Nanobody substitutions against an HTH arsR-type domain-containing protein

Target, the HTH arsR-type domain-containing protein: MSFANTFKALSHPVRREILDLLKMGKMSAGEIADQFELTGATISHHLSVLKQADLVVESREKNFIYYELNTSVLEDMMVWLADLKGSKKDENE

Starting nanobody: EVQLVESGGGLVQTGDSLRLSCAASGSTFIPSIMAWFRQAPGKQRELVARVSRDGSTLYADFAKVRFTISRDTAKQTVYLQMSSLRPEDTAVYYCAVLIKATMYWGQGTQVTVSS

Modelled complex:
Amino acid sequence: MSFANTFKALSHPVRREILDLLKMGKMSAGEIADQFELTGATISHHLSVLKQADLVVESREKNFIYYELNTSVLEDMMVWLADLKGSKKDENE
Amino acid sequence: EVQLVESGGGLVQTGDSLRLSCAASGSTFIPSIMAWFRQAPGKQRELVARVSRDGSTLYADFAKVRFTISRDTAKQTVYLQMSSLRPEDTAVYYCAVLIKATMYWGQGTQVTVSS
Repeated sequence: MSFANTFKALSHPVRREILDLLKMGKMSAGEIADQFELTGATISHHLSVLKQADLVVESREKNFIYYELNTSVLEDMMVWLADLKGSKKDENE
Repeated sequence: EVQLVESGGGLVQTGDSLRLSCAASGSTFIPSIMAWFRQAPGKQRELVARVSRDGSTLYADFAKVRFTISRDTAKQTVYLQMSSLRPEDTAVYYCAVLIKATMYWGQGTQVTVSS
């Protein structure tokens, strides 16, 4: 499986910060934007990049779209990195 | 510097209640989100609940019925009321706050639920 889009998505610091925020549970684009001094359009662009990389998934609740971490993609990356390293799974994640 | 002081953990029996509290100090800004996480042995840290400045809450599925999060903005303190505790709730519970896109973590308080 290719991780090219995943690595590109993780390369930008704002996108890593967005993923860190989503550790606090799902958030709407507005809730995410409130944490940054960036435009809603800029945050929406970053969320689109994260979504295309499958790092986040959309869900709908009432009248809002929420974003959640896709931990399955992160787990796949960890397995791939462990195999590349050539050792048993590292418990220091 | 932001400092988080958790309290209220301990050893309890199945079915008991506990109230955790966490006081935030060292910042002039009001946290946009205050939250509780937990980490059981051998498992990844997971969200239990969060509460936003406007009072809105989000709970993990396992917490929705049995746990209640609240915050006291005047004291910059977040609480987690835990009811009907089970052995699977045994974990280190961490307070976390979000201030201007930065997440700060407490040192954790142990909750152990015996059967």

The site comprised two helical stretches of the target, one bearing E17, D20, L21, K23 and M24 and the other E31, D34 and Q35, along with the G25, K26, M27 loop between them and F36 just beyond. In the starting model, binder I33, F37, L47, L98 and M103 gathered around target M24, CDR2 lay along the loop, and CDR1 and CDR3 both reached target Q35.

Nothing here was measured: the structures and the effects on binding are all computational predictions. Numbering runs sequentially along each chain and follows no antibody scheme. Each round began from the best design so far, called the parent.

1. The substitution was V to I at position 97, in CDR3, where the valine only grazed target M24. Predicted binding by the variant resembled that of the parent, which was kept. The isoleucine was just as marginal a neighbour of M24, so its extra carbon probably had little to engage.

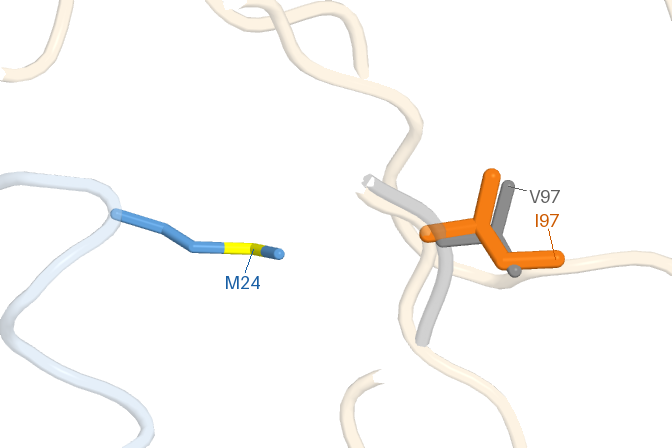
V to I at binder position 97 near target M24, with the old side chain in gray, the new one in orange and the target in blue. In every panel, a dashed line is a polar contact in that particular model; a bond that most other predictions lack is treated as absent in the text.

2. Next came L to T at position 58, a CDR2 leucine that rested against target G25 and K26. Modelled binding was far down versus the parent. The variant could not be placed reliably on the target, so its contacts were unknown. Threonine is shorter and more polar, and it may have failed to cover the loop surface that glycine leaves open.

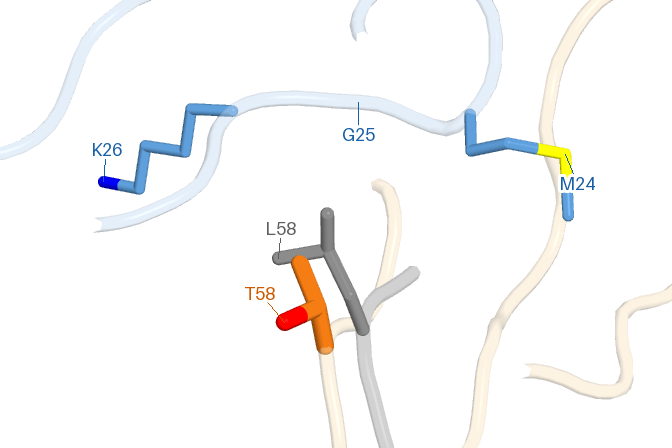
L to T at binder position 58, with target M24, G25 and K26.

3. This round paired S to G at position 32 with A to L at position 35, both in CDR1. The serine hydrogen-bonded to target Q35, and the alanine lay just within reach of target M24. The predicted effect on binding was negative, and no dependable complex emerged. Glycine removes the hydroxyl and loosens the backbone, while leucine might crowd the space around M24; either could have been responsible.

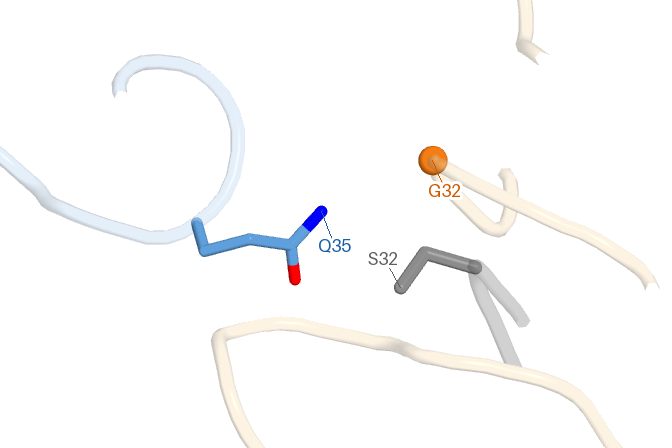
S to G at binder position 32, with target Q35.

4. The substitutions were S to T at position 32, R to P at position 50 and L to R at position 58. Binder S32 bonded to target Q35, and binder L58 covered the target loop. The arginine, in CDR2, hydrogen-bonded to the backbone of target M24, G25 and K26, leaned on M24 and M27, and formed a salt bridge with E31. Predicted affinity went down sharply, with no trustworthy placement. Proline cannot reproduce the arginine's polar contacts, which is a plausible cause, though L58 was lost as well.

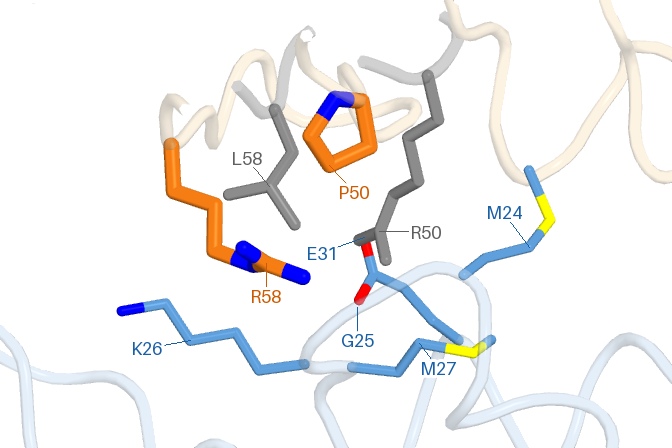
R to P at binder position 50 and L to R at position 58, with target M24 through M27 and E31.

5. Here I to M at position 33 came with R to D at position 50 and A to M at position 96. The CDR1 isoleucine sat against target M24, the CDR3 alanine scarcely reached it, and the arginine held the target loop and E31. Computed binding trailed that of the parent by a wide margin. The binding geometry was unresolved, but aspartate cannot donate hydrogen bonds to backbone carbonyls and might be repelled by target E31.

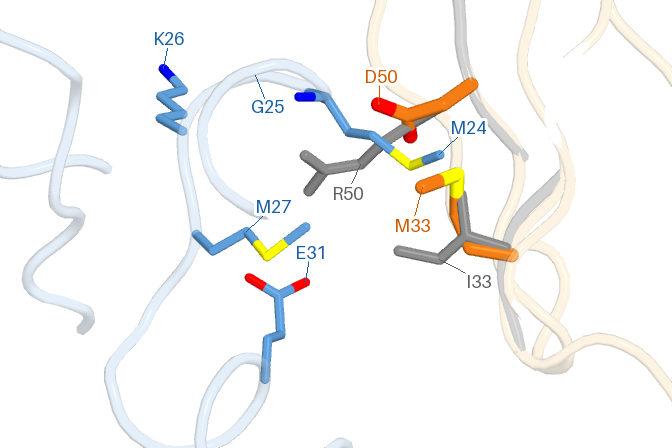
R to D at binder position 50 and I to M at position 33, overlaid on the parent's pose, with target M24 through M27 and E31.

6. This variant combined R to K at position 50, A to M at position 96 and A to P at position 101. In the parent, R50 gripped the target loop, A96 skimmed target M24, and A101 in CDR3 met target Q35 and F36. Predicted binding was far down versus the parent, with no reliable pose. Keeping the positive charge was not enough in this combination. Lysine may lack the spread of hydrogen-bond donors that arginine offers, although the other two substitutions could also have distorted CDR3.

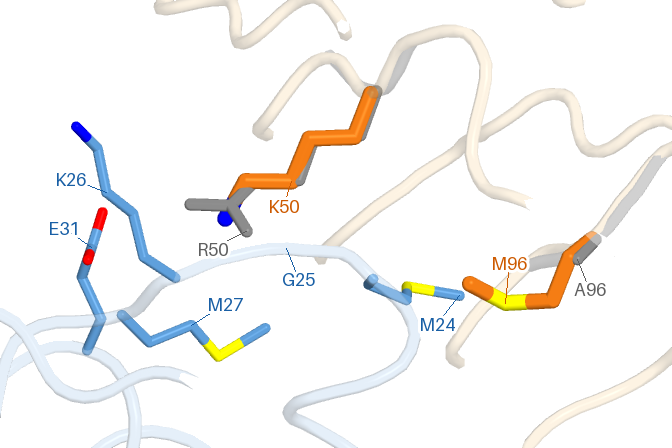
R to K at binder position 50 and A to M at position 96, overlaid on the parent's pose, with target M24 through M27 and E31.

7. CDR3 received V to I at position 97, L to F at position 98 and A to L at position 101. The valine grazed target M24, the leucine contacted target L21, M24 and Q35, and the alanine met target Q35 and F36. The predicted effect on binding was neutral, and the starting design remained the parent. Binder I97 stayed peripheral, F98 kept only target L21, and L101 kept only target F36. The larger hydrophobic side chains seemed to be tolerated without fitting any better.

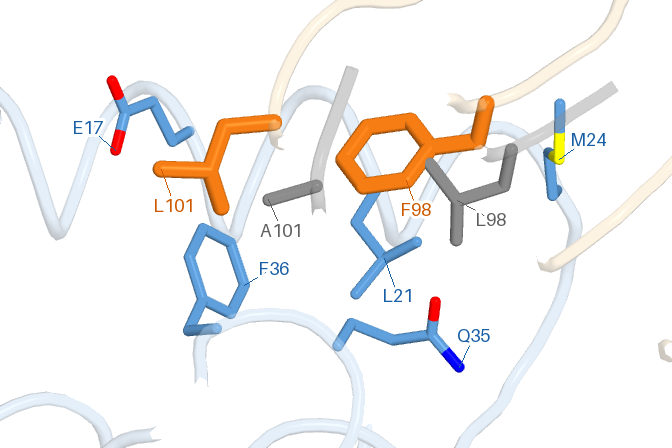
L to F at binder position 98 and A to L at position 101, with target E17, L21, M24, Q35 and F36.

8. R to V at position 50 was joined by A to T at position 101. These replaced the arginine bonded to the target loop and the alanine beside target Q35 and F36. Predicted affinity went down steeply, and the complex could not be modelled with confidence. Valine has neither arginine's reach nor its donors, making it the likelier culprit, though the threonine was not tested separately.

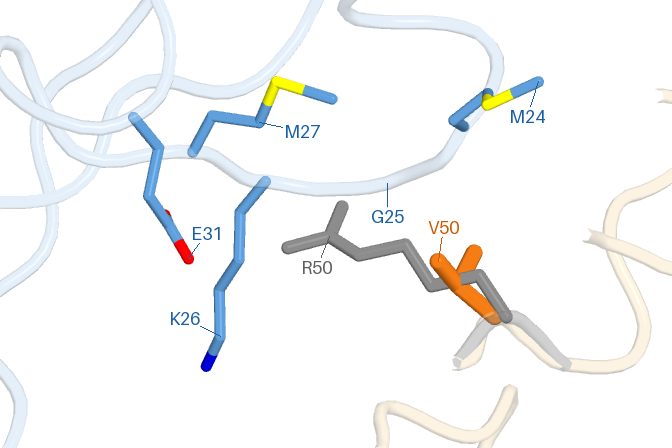
R to V at binder position 50, overlaid on the parent's pose, with target M24 through M27 and E31.

9. The lone substitution was L to N at position 98, where the leucine touched target L21, M24 and Q35. Predicted binding by the variant surpassed that of the parent, and it became the new parent. The asparagine stayed against target L21 and M24, while binder I33 picked up a contact with target Q35. A polar amide may suit this partly polar edge of the site and give neighbours room to settle, but no new hydrogen bond appeared at this stage to explain the gain.

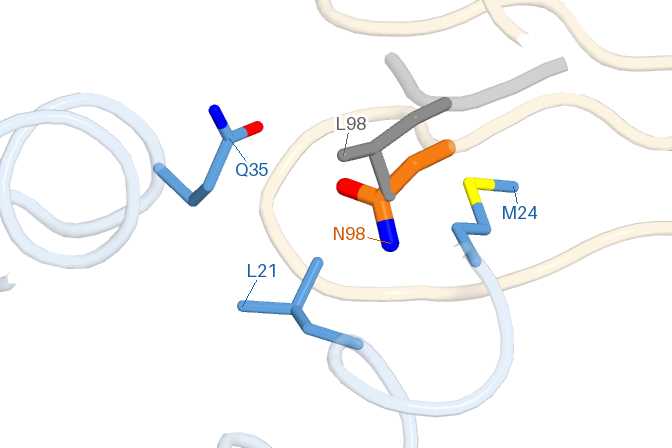
L to N at binder position 98, with target L21, M24 and Q35.

10. Next was I to V at position 33, whose isoleucine now contacted target M24, M27 and Q35. Modelled binding was far down versus the parent, leaving no credible pose to inspect. Valine is only one carbon smaller, which suggests that the full length of isoleucine was needed to fill the space by the two target methionines.

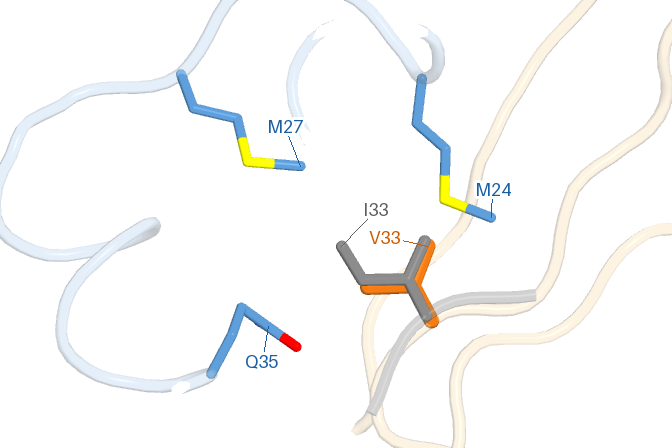
I to V at binder position 33, with target M24, M27 and Q35.

11. F to A at position 29 removed a CDR1 ring that had no consistent contact with the target. The predicted effect on binding was neutral, and the parent was retained. The alanine made no lasting contact either, as expected for a position outside the interface.

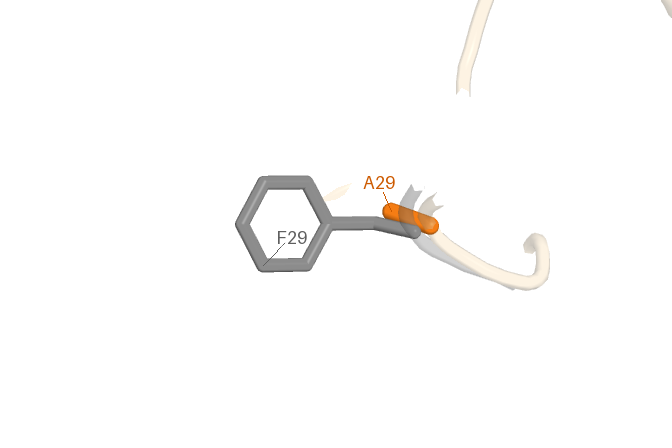
F to A at binder position 29, with no target residue near enough to draw.

12. S to E at position 32 replaced the serine that hydrogen-bonded to target Q35. Predicted affinity stayed about the same, so the substitution was not carried forward. The glutamate lay against Q35 without that bond. Added surface contact may have compensated, and the serine hydroxyl itself appeared dispensable.

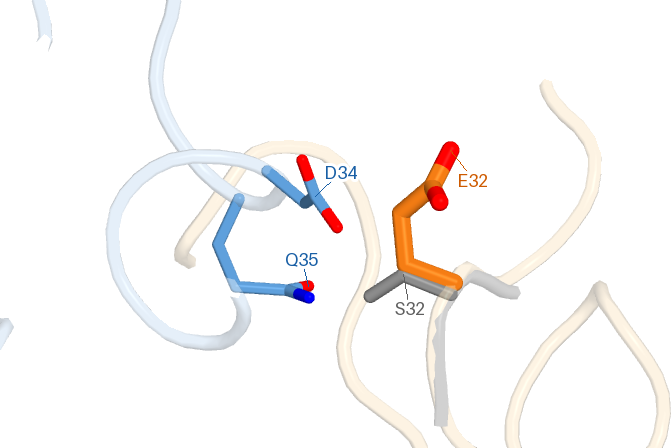
S to E at binder position 32, with target D34 and Q35.

13. This round made K to R at position 100 and M to T at position 103, both in CDR3. The lysine brushed target Q35 and E37, while the methionine lay across target D20, L21 and M24. Computed binding trailed that of the parent, and the variant's placement was uncertain. A short, polar threonine probably covered that helix less well, although a cost from the arginine cannot be excluded.

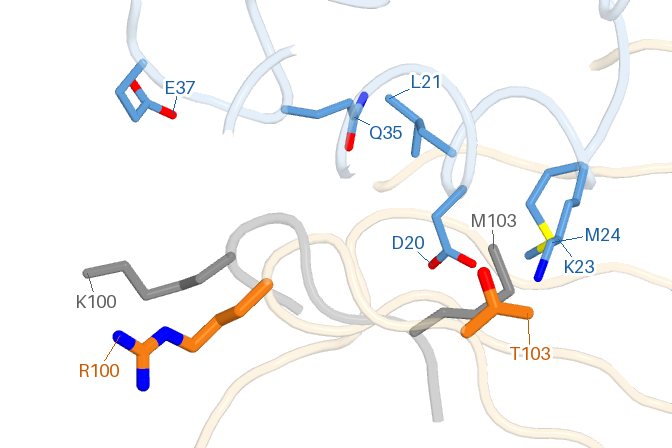
M to T at binder position 103 and K to R at position 100, with target D20, L21, K23, M24, Q35 and E37.

14. The substitutions were F to A at position 29, S to F at position 32 and M to I at position 103. The old phenylalanine had no steady partner, the serine bonded to target Q35, and the methionine spanned target D20, L21 and M24. Predicted binding was up versus the parent, and all three were carried forward. Binder F32 spread over target M27, E31 and Q35, whereas I103 touched only target M24. Binder R50 and K100 gained contacts with target G25 and Q35 respectively; binder I33 lost target Q35, and binder A35 and L47 lost target M24. The ring's broad coverage is an appealing explanation, since the position 29 substitution had been neutral alone, but its contribution was not separated from that of I103.

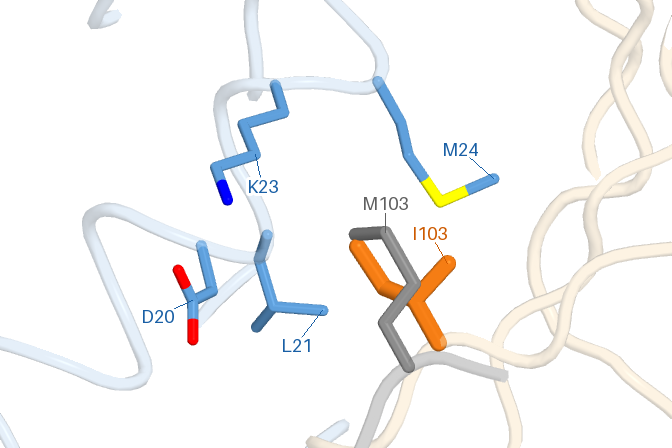
M to I at binder position 103, with target D20, L21, K23 and M24.

15. F to Y at position 32 came with R to F at position 50 and I to E at position 103. The phenylalanine covered target M27, E31 and Q35, the arginine bonded to the backbone of target M24 through K26, and the isoleucine met target M24. The predicted effect on binding was strongly negative, with no convincing complex. A phenyl ring at 50 cannot supply those hydrogen bonds, and glutamate at 103 would put a charge beside target M24 and near acidic D20. Either might have done the damage, and the tyrosine's part was unknown.

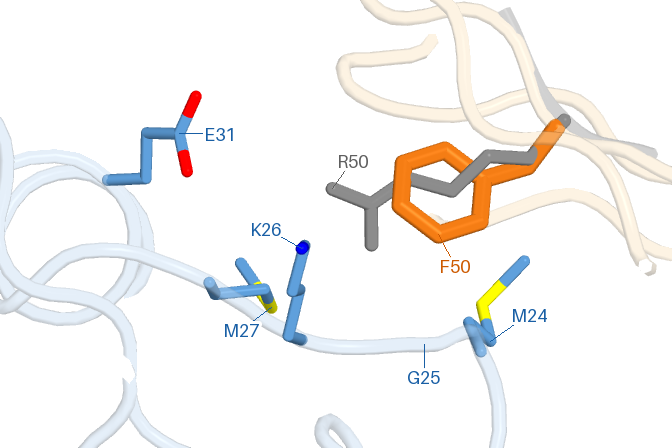
R to F at binder position 50, overlaid on the parent's pose, with target M24 through M27 and E31.

16. CDR2 received S to M at position 52 and T to A at position 57, where neither old residue consistently touched the target. Predicted affinity went up, and the variant became the parent. Binder M52 reached target E31, while A57 stayed out of contact. Binder L47 regained target M24 and I103 added target D20, though R50 lost its bond to the backbone of target G25. The long methionine probably extended the interface by lying along the glutamate's carbon chain, but neither substitution was tried alone.

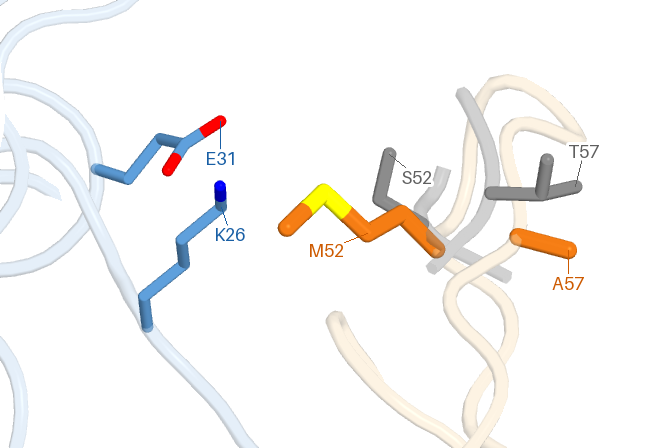
S to M at binder position 52 and T to A at position 57, with target K26 and E31.

17. This variant carried F to S at position 32, R to K at position 53 and N to L at position 98. The phenylalanine lay over target M27, E31 and Q35, and this CDR2 arginine had no regular partner. The asparagine touched target L21 and by now hydrogen-bonded to target Q35. Predicted binding trailed far behind that of the parent. Binder S32 again bonded to target Q35, L98 met target L21, M24 and Q35, and K53 remained unengaged. Binder R50 traded its packing against target G25 for a backbone hydrogen bond, and A101 gained side-on contact with target Q35 while losing E17. Giving up the ring's coverage and the amide's bond probably outweighed what was recovered, in line with rounds 9 and 14.

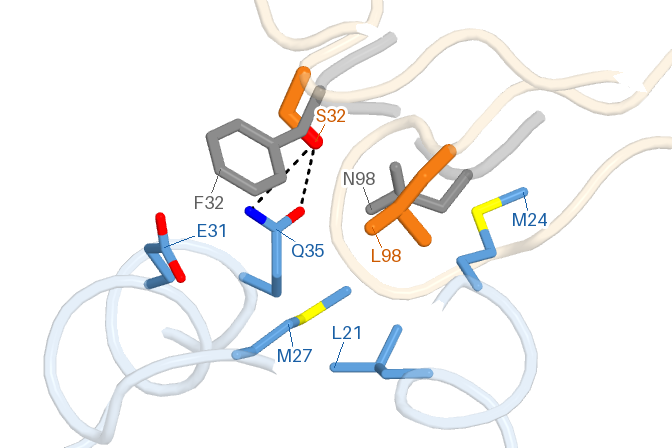
N to L at binder position 98 and F to S at position 32, with target L21, M24, M27, E31 and Q35.

18. I to T at position 30 altered a CDR1 residue with no persistent target contact. Modelled binding was flat versus the parent, which was kept. The threonine also stayed clear of the target, so the added polarity presumably mattered little.

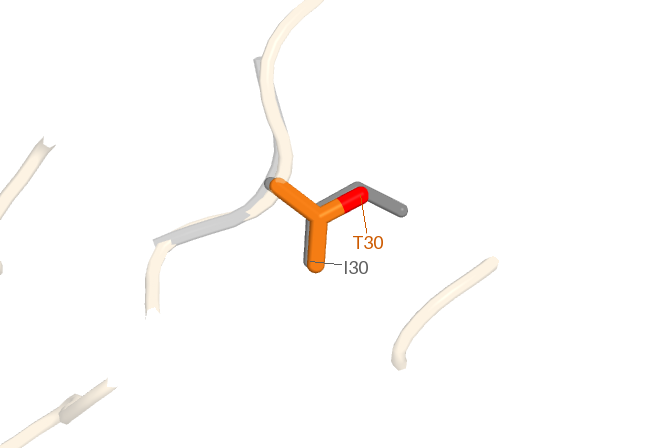
I to T at binder position 30, with no target residue near enough to draw.

The best design overall came from round 16: EVQLVESGGGLVQTGDSLRLSCAASGSTAIPFIMAWFRQAPGKQRELVARVMRDGSALYADFAKVRFTISRDTAKQTVYLQMSSLRPEDTAVYYCAVNIKATIYWGQGTQVTVSS

It differed from the start by A29, F32, M52, A57, N98 and I103. Its predicted binding was far better than that of the starting nanobody, with moderate confidence in the modelled interface.

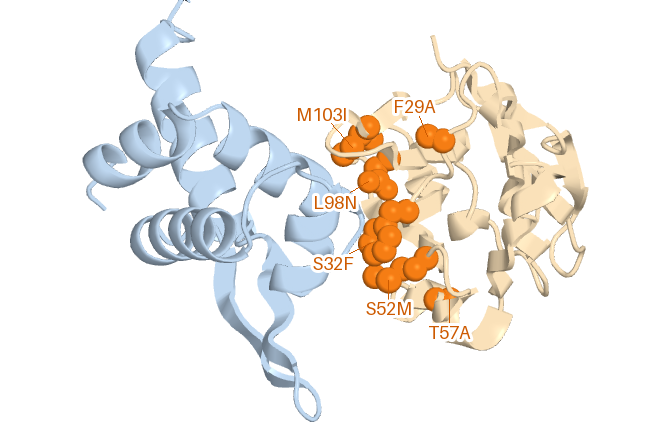
The whole final complex, with the target in pale blue, the binder in pale orange and the side chains that differ from the start as orange spheres.

For this target, the predictions favor a hydrophobic surround for target M24, supplied by binder I33, I103 and the framework residues F37 and L47. They also favor arginine at binder position 50, hydrogen-bonding to the backbone of target M24 and K26. Every variant lacking it fared far worse, though each carried other substitutions too. Around that core, the preferred design had an aromatic ring at 32 over target M27, E31 and Q35, a long nonpolar side chain at 52 against target E31, and a small amide at 98 between target L21 and Q35. Of those three, only N98 was shown to help on its own. Alanine sufficed at binder position 101, touching target E17 and F36 and making a backbone hydrogen bond with target Q35, against which binder K100 also rested.

The predictions argue against shortening binder I33 to valine or swapping L58 for threonine, each very costly alone. With less certainty, they argue against replacing R50 or putting a short polar or acidic residue at 103. Extra bulk at 97, 98 and 101 brought no predicted benefit, while the single substitutions at 29 and 30, away from the target, made little difference.